# Editing an antibody Fv against a DUF211 domain-containing protein

The target is a DUF211 domain-containing protein from unclassified Candidatus Bathyarchaeota.

Target sequence: MVKKGIRHIVLDVLKPHQPGLPEFAEYICELKEVNRADVSLIEMDERTDSLKVVIDGNSVNFENLKEHISKIGAVIHSVDQVIVEEYPSRQQ

Starting Fv, numbered sequentially along each chain: VH: QVQLQQSGAELVKPGASVKLSCKASGYTFTFLIIYWVKQRPGQGLEWIGEILLGTGTTNFNEKFKSKATLTVDKSSSTAYMQLSSLTSEDSAVYYCTRMKRFYYWGQGTLVTVSA VL: DIQMTQSPASLSVSVGETVTITCRASENIEDALAWYQQKQGKSPQLLVYAADYLEDGVPSRFSGSGSGTQYSLKINSLQSEDFGSYYCQHSLYNQITFGGGTKLEIK

Predicted starting complex, target first:
């Protein structure tokens, strides 16, 4: 049996200046399905940070990710890349 | 390693309130979501709600909105849950937990409501 | 709200047997499902996340499966340390609901 799931997703994120980048990356990794969060500052204006966020994980659920990010006042501006993979179920 | 230490057992009378604590240790976390779960004796698990330590932002199971109040002390990395207007239905073990890939649960706090 | 129906409620089995526990969701939960084990007097422990990914350190005799509204936990060649209670849990759309639980007892 094979399954499909998001393994890699690249986001353009607008966030308030707080939390800072280290705390934001740790916060994203609080989701169980997220294995790695790579957060880069792209631009900074008076009120917000514009970030590139690269997430690797196991069957990442986009709606759960979006909701999680929104809890700290950040918003997803765009989804710039998605890699979906077919993979064998762990029960094979 | 992150640990969640919960306050000790409580014996309380009907109609009273009780305040339970859950202290996170192991790392200094600025943004951590603490979840609260109820388990009545011999029964299953119920999600009560959650609180983000960094902001105090909460989200509740609708069933518990009028029963539970969640707060934080950010400086001590401690989450609190106050249960009000206690009845025998509130007699349970209450867990705090974290839904990260390490999945640490507190040891639970037994609350017994008896006349 | 999304309801979770877990079955069976209890099961009496012997060491070495194979066990399957099921959860049905009232709506598609998009594999946002976890399985927990709780031993007597202990806190629950995560076994499976995202429907079929084993948590690190969980023996390979455990496996999760399913999609959409129907999910299962299978325990092959049951060991004495596997007795206890098992719970499914969904976590979609900022909702967290546990199944009613399955108590697994030694025969």

All structures and effects on binding here were predicted by computer, not measured.

## Heavy L32M + heavy E50P + light Y53K

Heavy Leu32 grazed target Glu30, heavy Glu50 formed a salt bridge with target Lys71, and light Tyr53 rested against target Asn58, Tyr87 and Arg90, hydrogen-bonding to Tyr87. This design scored far below the start and was dropped. It had no reliable binding position. Proline removes the charge and restricts the backbone, which may have mattered, but no edit could be singled out.

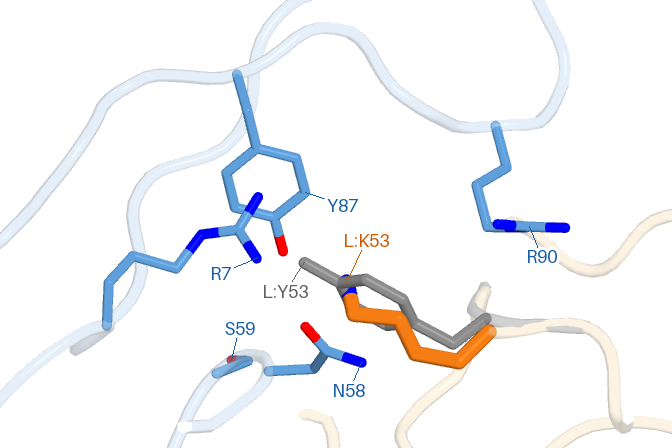
Light Y53K overlaid on the starting pose near target Asn58, Tyr87 and Arg90, with the old side chain gray, the new one orange and target residues blue. The close-ups each come from a single predicted structure, whose polar contacts are dashed; a bond that most other predictions lack is treated as absent in the text.

## Heavy F31Y + light E30L + light S91D

Heavy Phe31, in CDR-H1, lay against target Pro19 and Ile72. Light Glu30 hydrogen-bonded to target Asn61, and the light Ser91 backbone to target Asn64. The combination was predicted to strengthen binding and became the best design so far.

Heavy Tyr31 covered target Pro19, Glu23 and Tyr27, while heavy Phe29 gained contact with target Glu30. Light Leu30 held Asn61 through its backbone, and light Asp91 only brushed Asn64. Broader packing on the target helix could explain the gain, though the credit could not be divided.

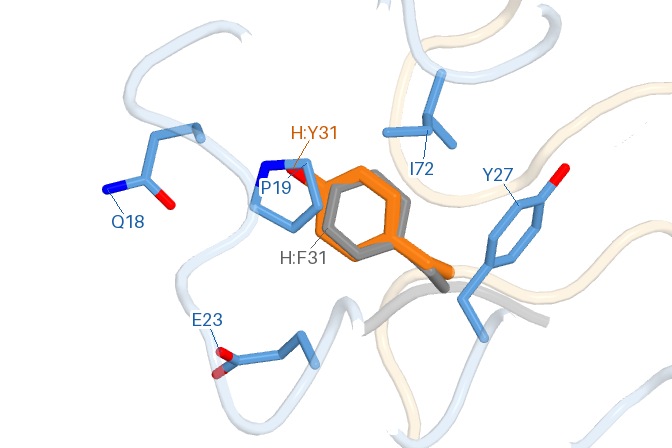
Heavy F31Y near target Pro19, Glu23, Tyr27 and Ile72.

## Light Y53K

Light Tyr53, in CDR-L2, now leaned on target Asn58 and Ser59. Lysine alone was expected to help, and it was kept. It stayed against Asn58 and hydrogen-bonded to target Ser59 and Tyr87. Light Asp52 also bonded to Tyr87, and light Ala50 met target Glu33. A flexible hydrogen-bond donor probably suited this polar patch better than a ring, suggesting that the first design's trouble lay in its heavy-chain edits.

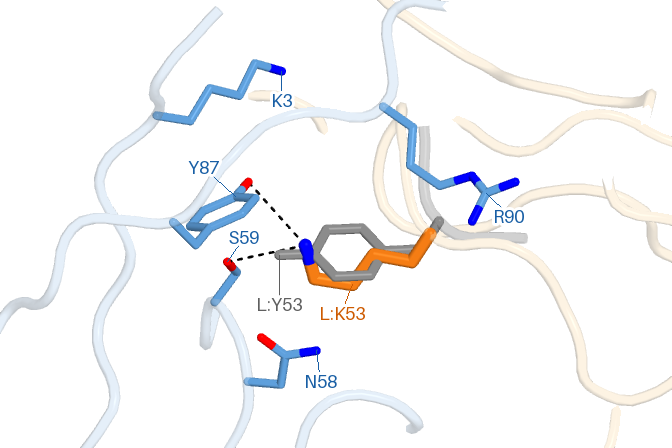
Light Y53K near target Asn58, Ser59 and Tyr87.

## Heavy K100Y + heavy R101W + light N94G

In CDR-H3, heavy Lys100 touched target Glu30 and Leu31, close to the like charge of target Lys71. Heavy Arg101 hydrogen-bonded along the target backbone at Cys29, Glu30, Lys32 and Val34. The light Asn94 backbone bonded to target Glu67.

The edits were predicted to be very harmful and were discarded. The Fv could no longer be placed with confidence, perhaps because two bulky rings had replaced flexible, positive side chains beside Glu30.

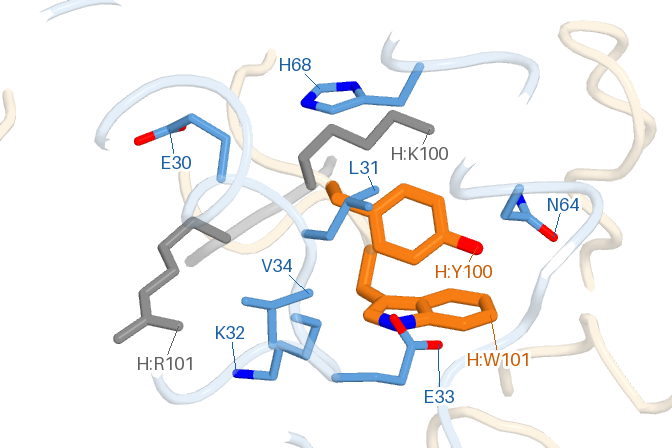
Heavy K100Y + R101W overlaid on the earlier pose near target Glu30, Leu31 and Lys32.

## Heavy L52I + heavy F102Y + light N94G

Heavy Leu52, in CDR-H2, skimmed target Tyr27, Lys71 and Ile72. Heavy Phe102 had no lasting target contact, and light Asn94 had its backbone bond to target Glu67. This design scored above the best design so far and replaced it.

Heavy Ile52 settled against Lys71, while heavy Tyr102 still made no steady contact. Light Gly94 and Tyr93 both lost backbone bonds to Glu67. Isoleucine's branched shape may have fitted the lysine's hydrocarbon stem, but its contribution was not isolated.

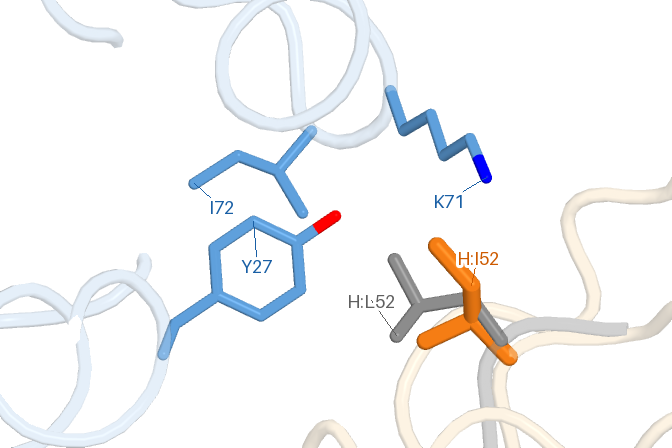
Heavy L52I near target Tyr27, Lys71 and Ile72.

## Heavy Y31S + heavy K100I + light D31G

Heavy Tyr31 covered target Pro19, Glu23 and Tyr27, heavy Lys100 touched target Glu30 and Leu31, and light Asp31 paired with target Lys3. Replacing all three was expected to hurt badly, so none was retained. No dependable complex emerged. Losing a packing surface and two charges at once was plausibly too much.

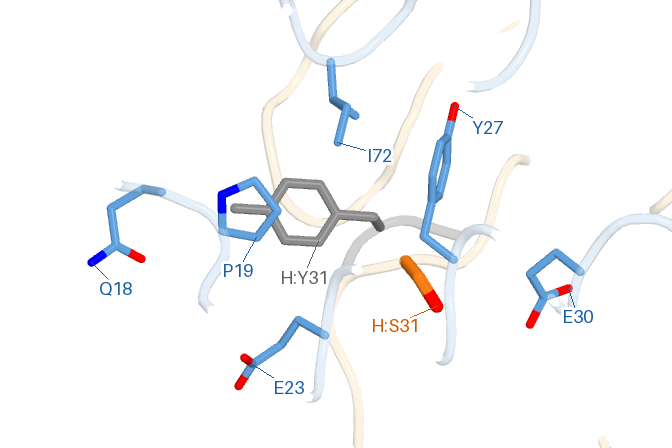
Heavy Y31S near target Pro19, Glu23 and Tyr27.

## Heavy Y31W + light L30Y + light A32R

Heavy Tyr31 sat on its usual patch. In CDR-L1, light Leu30 touched target Glu63 and held target Asn61 through its backbone, while light Ala32 grazed target Asn61 and Asn64. The design was predicted to weaken binding greatly and was set aside.

Light Arg32 nevertheless gained a salt bridge to target Glu67 and a hydrogen bond to Asn64. Heavy Trp31 traded target Tyr27 for Ile72, and light Tyr30 lost Glu63. Light Asp52, Lys53 and Asp91 lost bonds to target Tyr87, Ser59 and Asn64, respectively. The larger side chains may have shifted the light chain, costing more than the new bridge offered.

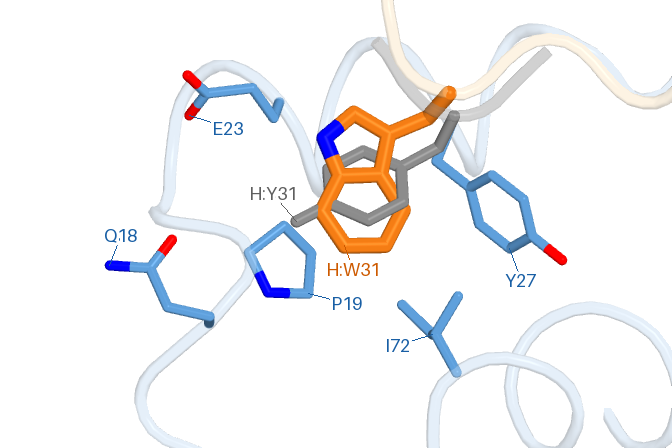
Heavy Y31W near target Pro19, Glu23, Tyr27 and Ile72.

## Heavy E50D

Heavy Glu50, in CDR-H2, paired with Lys71 on a target helix. Shortening it was predicted to be harmless but brought no gain, so glutamate stayed. Aspartate preserved the salt bridge, and heavy Ile33 also reached Lys71, though light Asp91 lost its bond to target Asn64. Either acid apparently had enough reach.

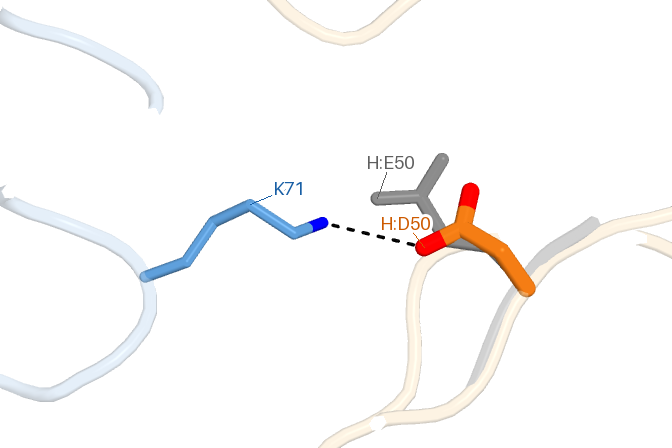
Heavy E50D beside target Lys71.

## Heavy E50I

This edit put a hydrophobic residue in place of the same partner of target Lys71. It scored below the best design so far and was not kept. Isoleucine touched the lysine but could not pair with its charge, and heavy Arg101 stopped packing against target Lys32. Together with the aspartate result, this suggested that charge mattered more than length here.

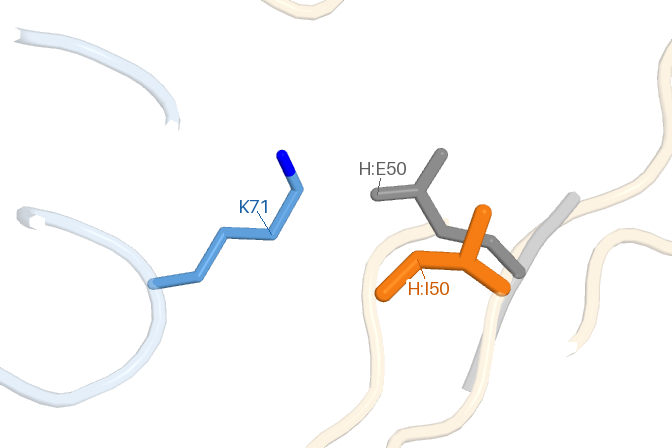
Heavy E50I beside target Lys71.

## Heavy F29Y + heavy Y31F + light L30Y

Heavy Phe29 lay along target Glu26, Tyr27 and Glu30, heavy Tyr31 on target Pro19, Glu23 and Tyr27, and light Leu30 by target Asn61 and Glu63. These swaps were expected to hurt and were dropped.

Heavy Tyr29 lost Tyr27, and light Tyr30 again lost Glu63. Heavy Phe31 kept the whole patch and added target Ile72. The two lost contacts offered a possible explanation, though neither was tested separately.

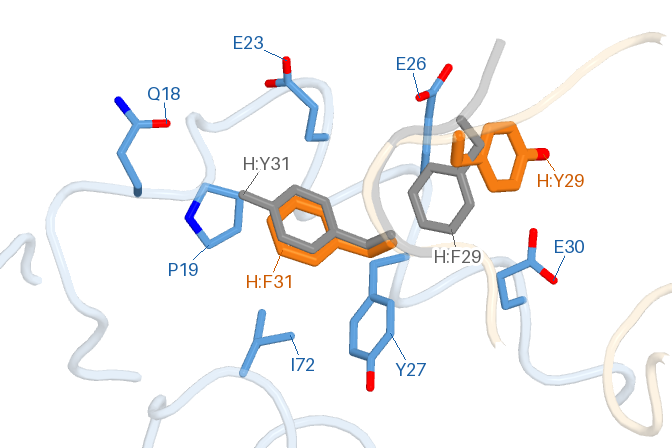
Heavy F29Y + Y31F near target Pro19, Glu23, Glu26, Tyr27 and Glu30.

## Heavy R101S

Heavy Arg101 rested on target Glu30 and Lys32 and hydrogen-bonded to the backbone from Cys29 through Lys32 and at Val34, where a helix runs into a loop. Serine scored about level with it, and arginine remained.

Heavy Ser101 touched and hydrogen-bonded to Glu30, while heavy Lys100 gained a backbone bond to Lys32. These may have compensated, so arginine's extensive network seemed less essential than it looked.

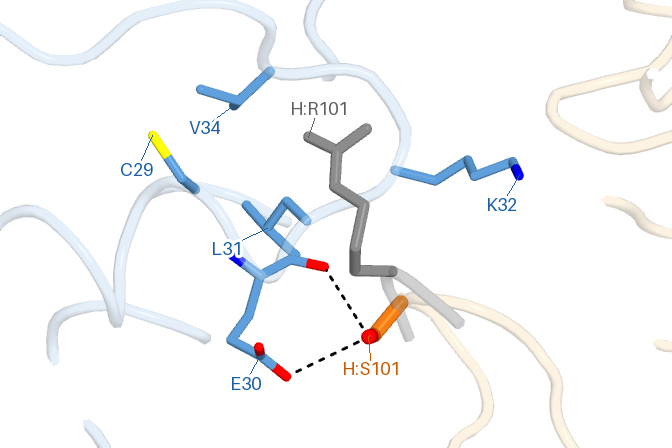
Heavy R101S near target Cys29, Glu30, Leu31, Lys32 and Val34.

## Heavy I33K + heavy R101L + light L92F

Heavy Ile33 pressed on target Tyr27, heavy Arg101 held its backbone network, and light Leu92 brushed target Asn61, Glu63 and Asn64. Predicted binding weakened sharply, and the design was abandoned. Its position on the target was uncertain. Putting a charge at a hydrophobic contact and a nonpolar residue at a polar one could each have contributed.

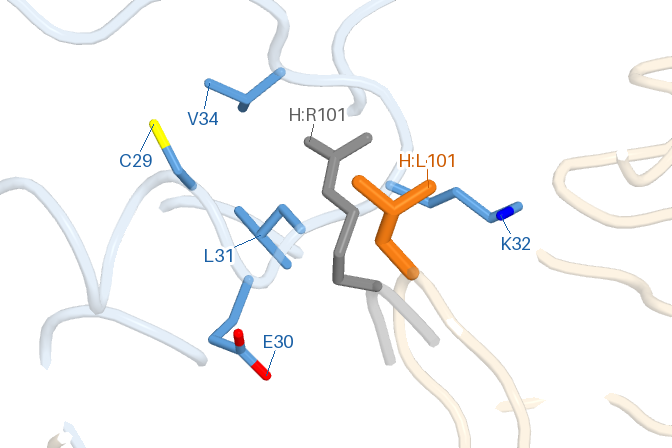
Heavy R101L overlaid on the earlier pose near target Cys29, Glu30, Lys32 and Val34.

## Heavy Y31F + light D91S + light G94N

All three edits restored starting residues. Heavy Tyr31 covered its patch, while in CDR-L3 the light Asp91 backbone bonded to target Asn64 and light Gly94 grazed target Glu67. The reversal was predicted to be harmful and was not carried forward.

Heavy Phe31 kept the same contacts. Light Asn94 and Tyr93 regained backbone bonds to Glu67, but light Ser91 lost its Asn64 bond, and light Asp52 and Lys53 lost theirs to target Tyr87 and Ser59. A similar exchange accompanied the design containing light A32R, hinting that the CDR-L2 bonds were worth more than those to Glu67.

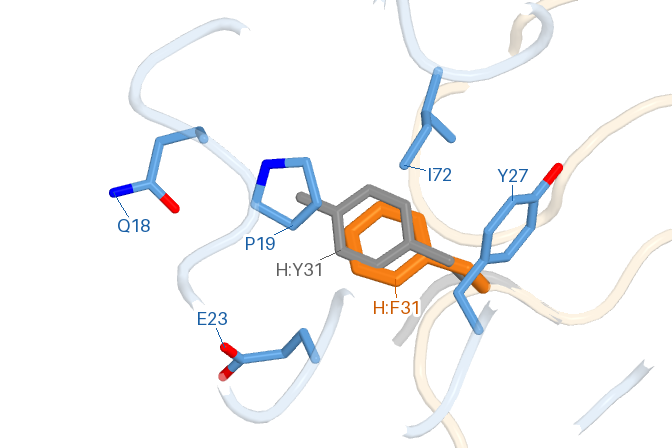
Heavy Y31F near target Pro19, Glu23 and Tyr27.

## Heavy Y31L

Here the ring on target Pro19, Glu23 and Tyr27 was the only thing changed. Leucine was expected neither to help nor to hurt, so tyrosine stayed. It touched the same three residues, suggesting that this site needed neither an aromatic ring nor a hydroxyl.

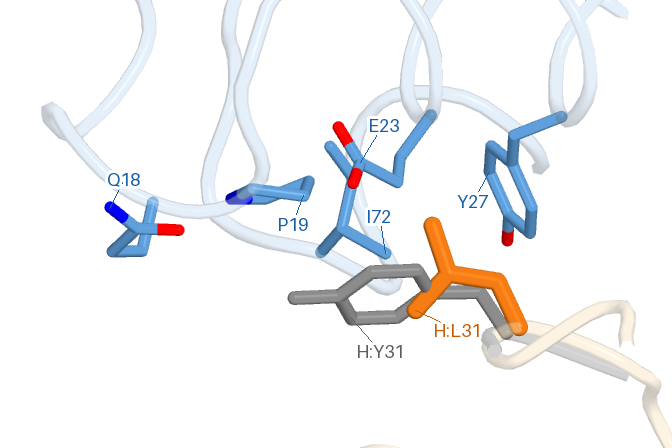
Heavy Y31L near target Pro19, Glu23 and Tyr27.

## Heavy R101W

Heavy Arg101, bonded to the target backbone around Glu30 and Lys32, was replaced with tryptophan alone. The edit was predicted to weaken binding and was discarded. Tryptophan made only glancing contact with Lys32, and heavy Tyr103 lost its own contact there. Since serine was tolerated, the likely problem was a bulky ring that supplied no replacement hydrogen bonds.

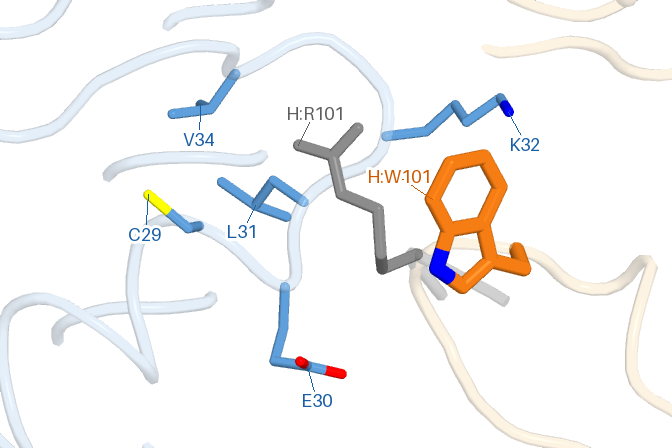
Heavy R101W near target Cys29, Glu30, Lys32 and Val34.

## The final design and what the predictions favor

The best design overall carried heavy F31Y + L52I + F102Y and light E30L + Y53K + S91D + N94G. It scored far above the start, with a confidently predicted interface.

Final sequence: VH: QVQLQQSGAELVKPGASVKLSCKASGYTFTYLIIYWVKQRPGQGLEWIGEIILGTGTTNFNEKFKSKATLTVDKSSSTAYMQLSSLTSEDSAVYYCTRMKRYYYWGQGTLVTVSA VL: DIQMTQSPASLSVSVGETVTITCRASENILDALAWYQQKQGKSPQLLVYAADKLEDGVPSRFSGSGSGTQYSLKINSLQSEDFGSYYCQHDLYGQITFGGGTKLEIK

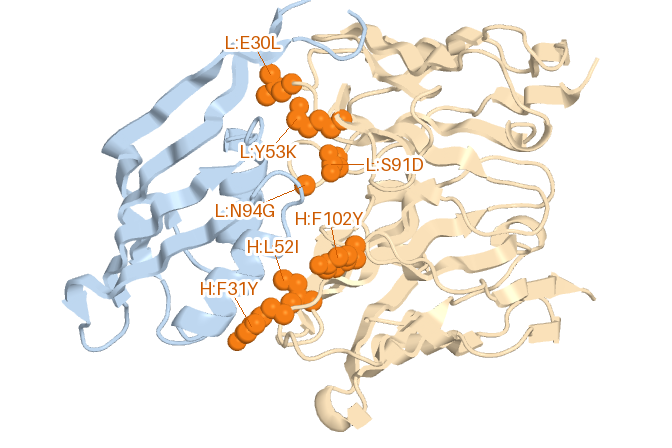
The final complex, with the target pale blue, the binder pale orange and side chains changed from the start as orange spheres.

The predictions favored hydrophobic cover around target Tyr27, supplied by heavy Phe29, Ile33 and either tyrosine or leucine at heavy 31. They favored an acid at heavy 50 facing target Lys71, a polar residue such as arginine or serine at heavy 101, and lysine over tyrosine at light 53 beside target Ser59 and Tyr87.

Other salt bridges joined heavy Arg98 to target Glu30, light Asp31 and Asp52 to target Lys3, and light Glu55 to target Lys32, though none was tested alone.

The clearest things to avoid were losing the acid at heavy 50 and putting tryptophan at heavy 101. More tentatively, the predictions disfavored enlarging light 30 and 32, removing the lysine at heavy 100, or gaining bonds to target Glu67 at the expense of the CDR-L2 network.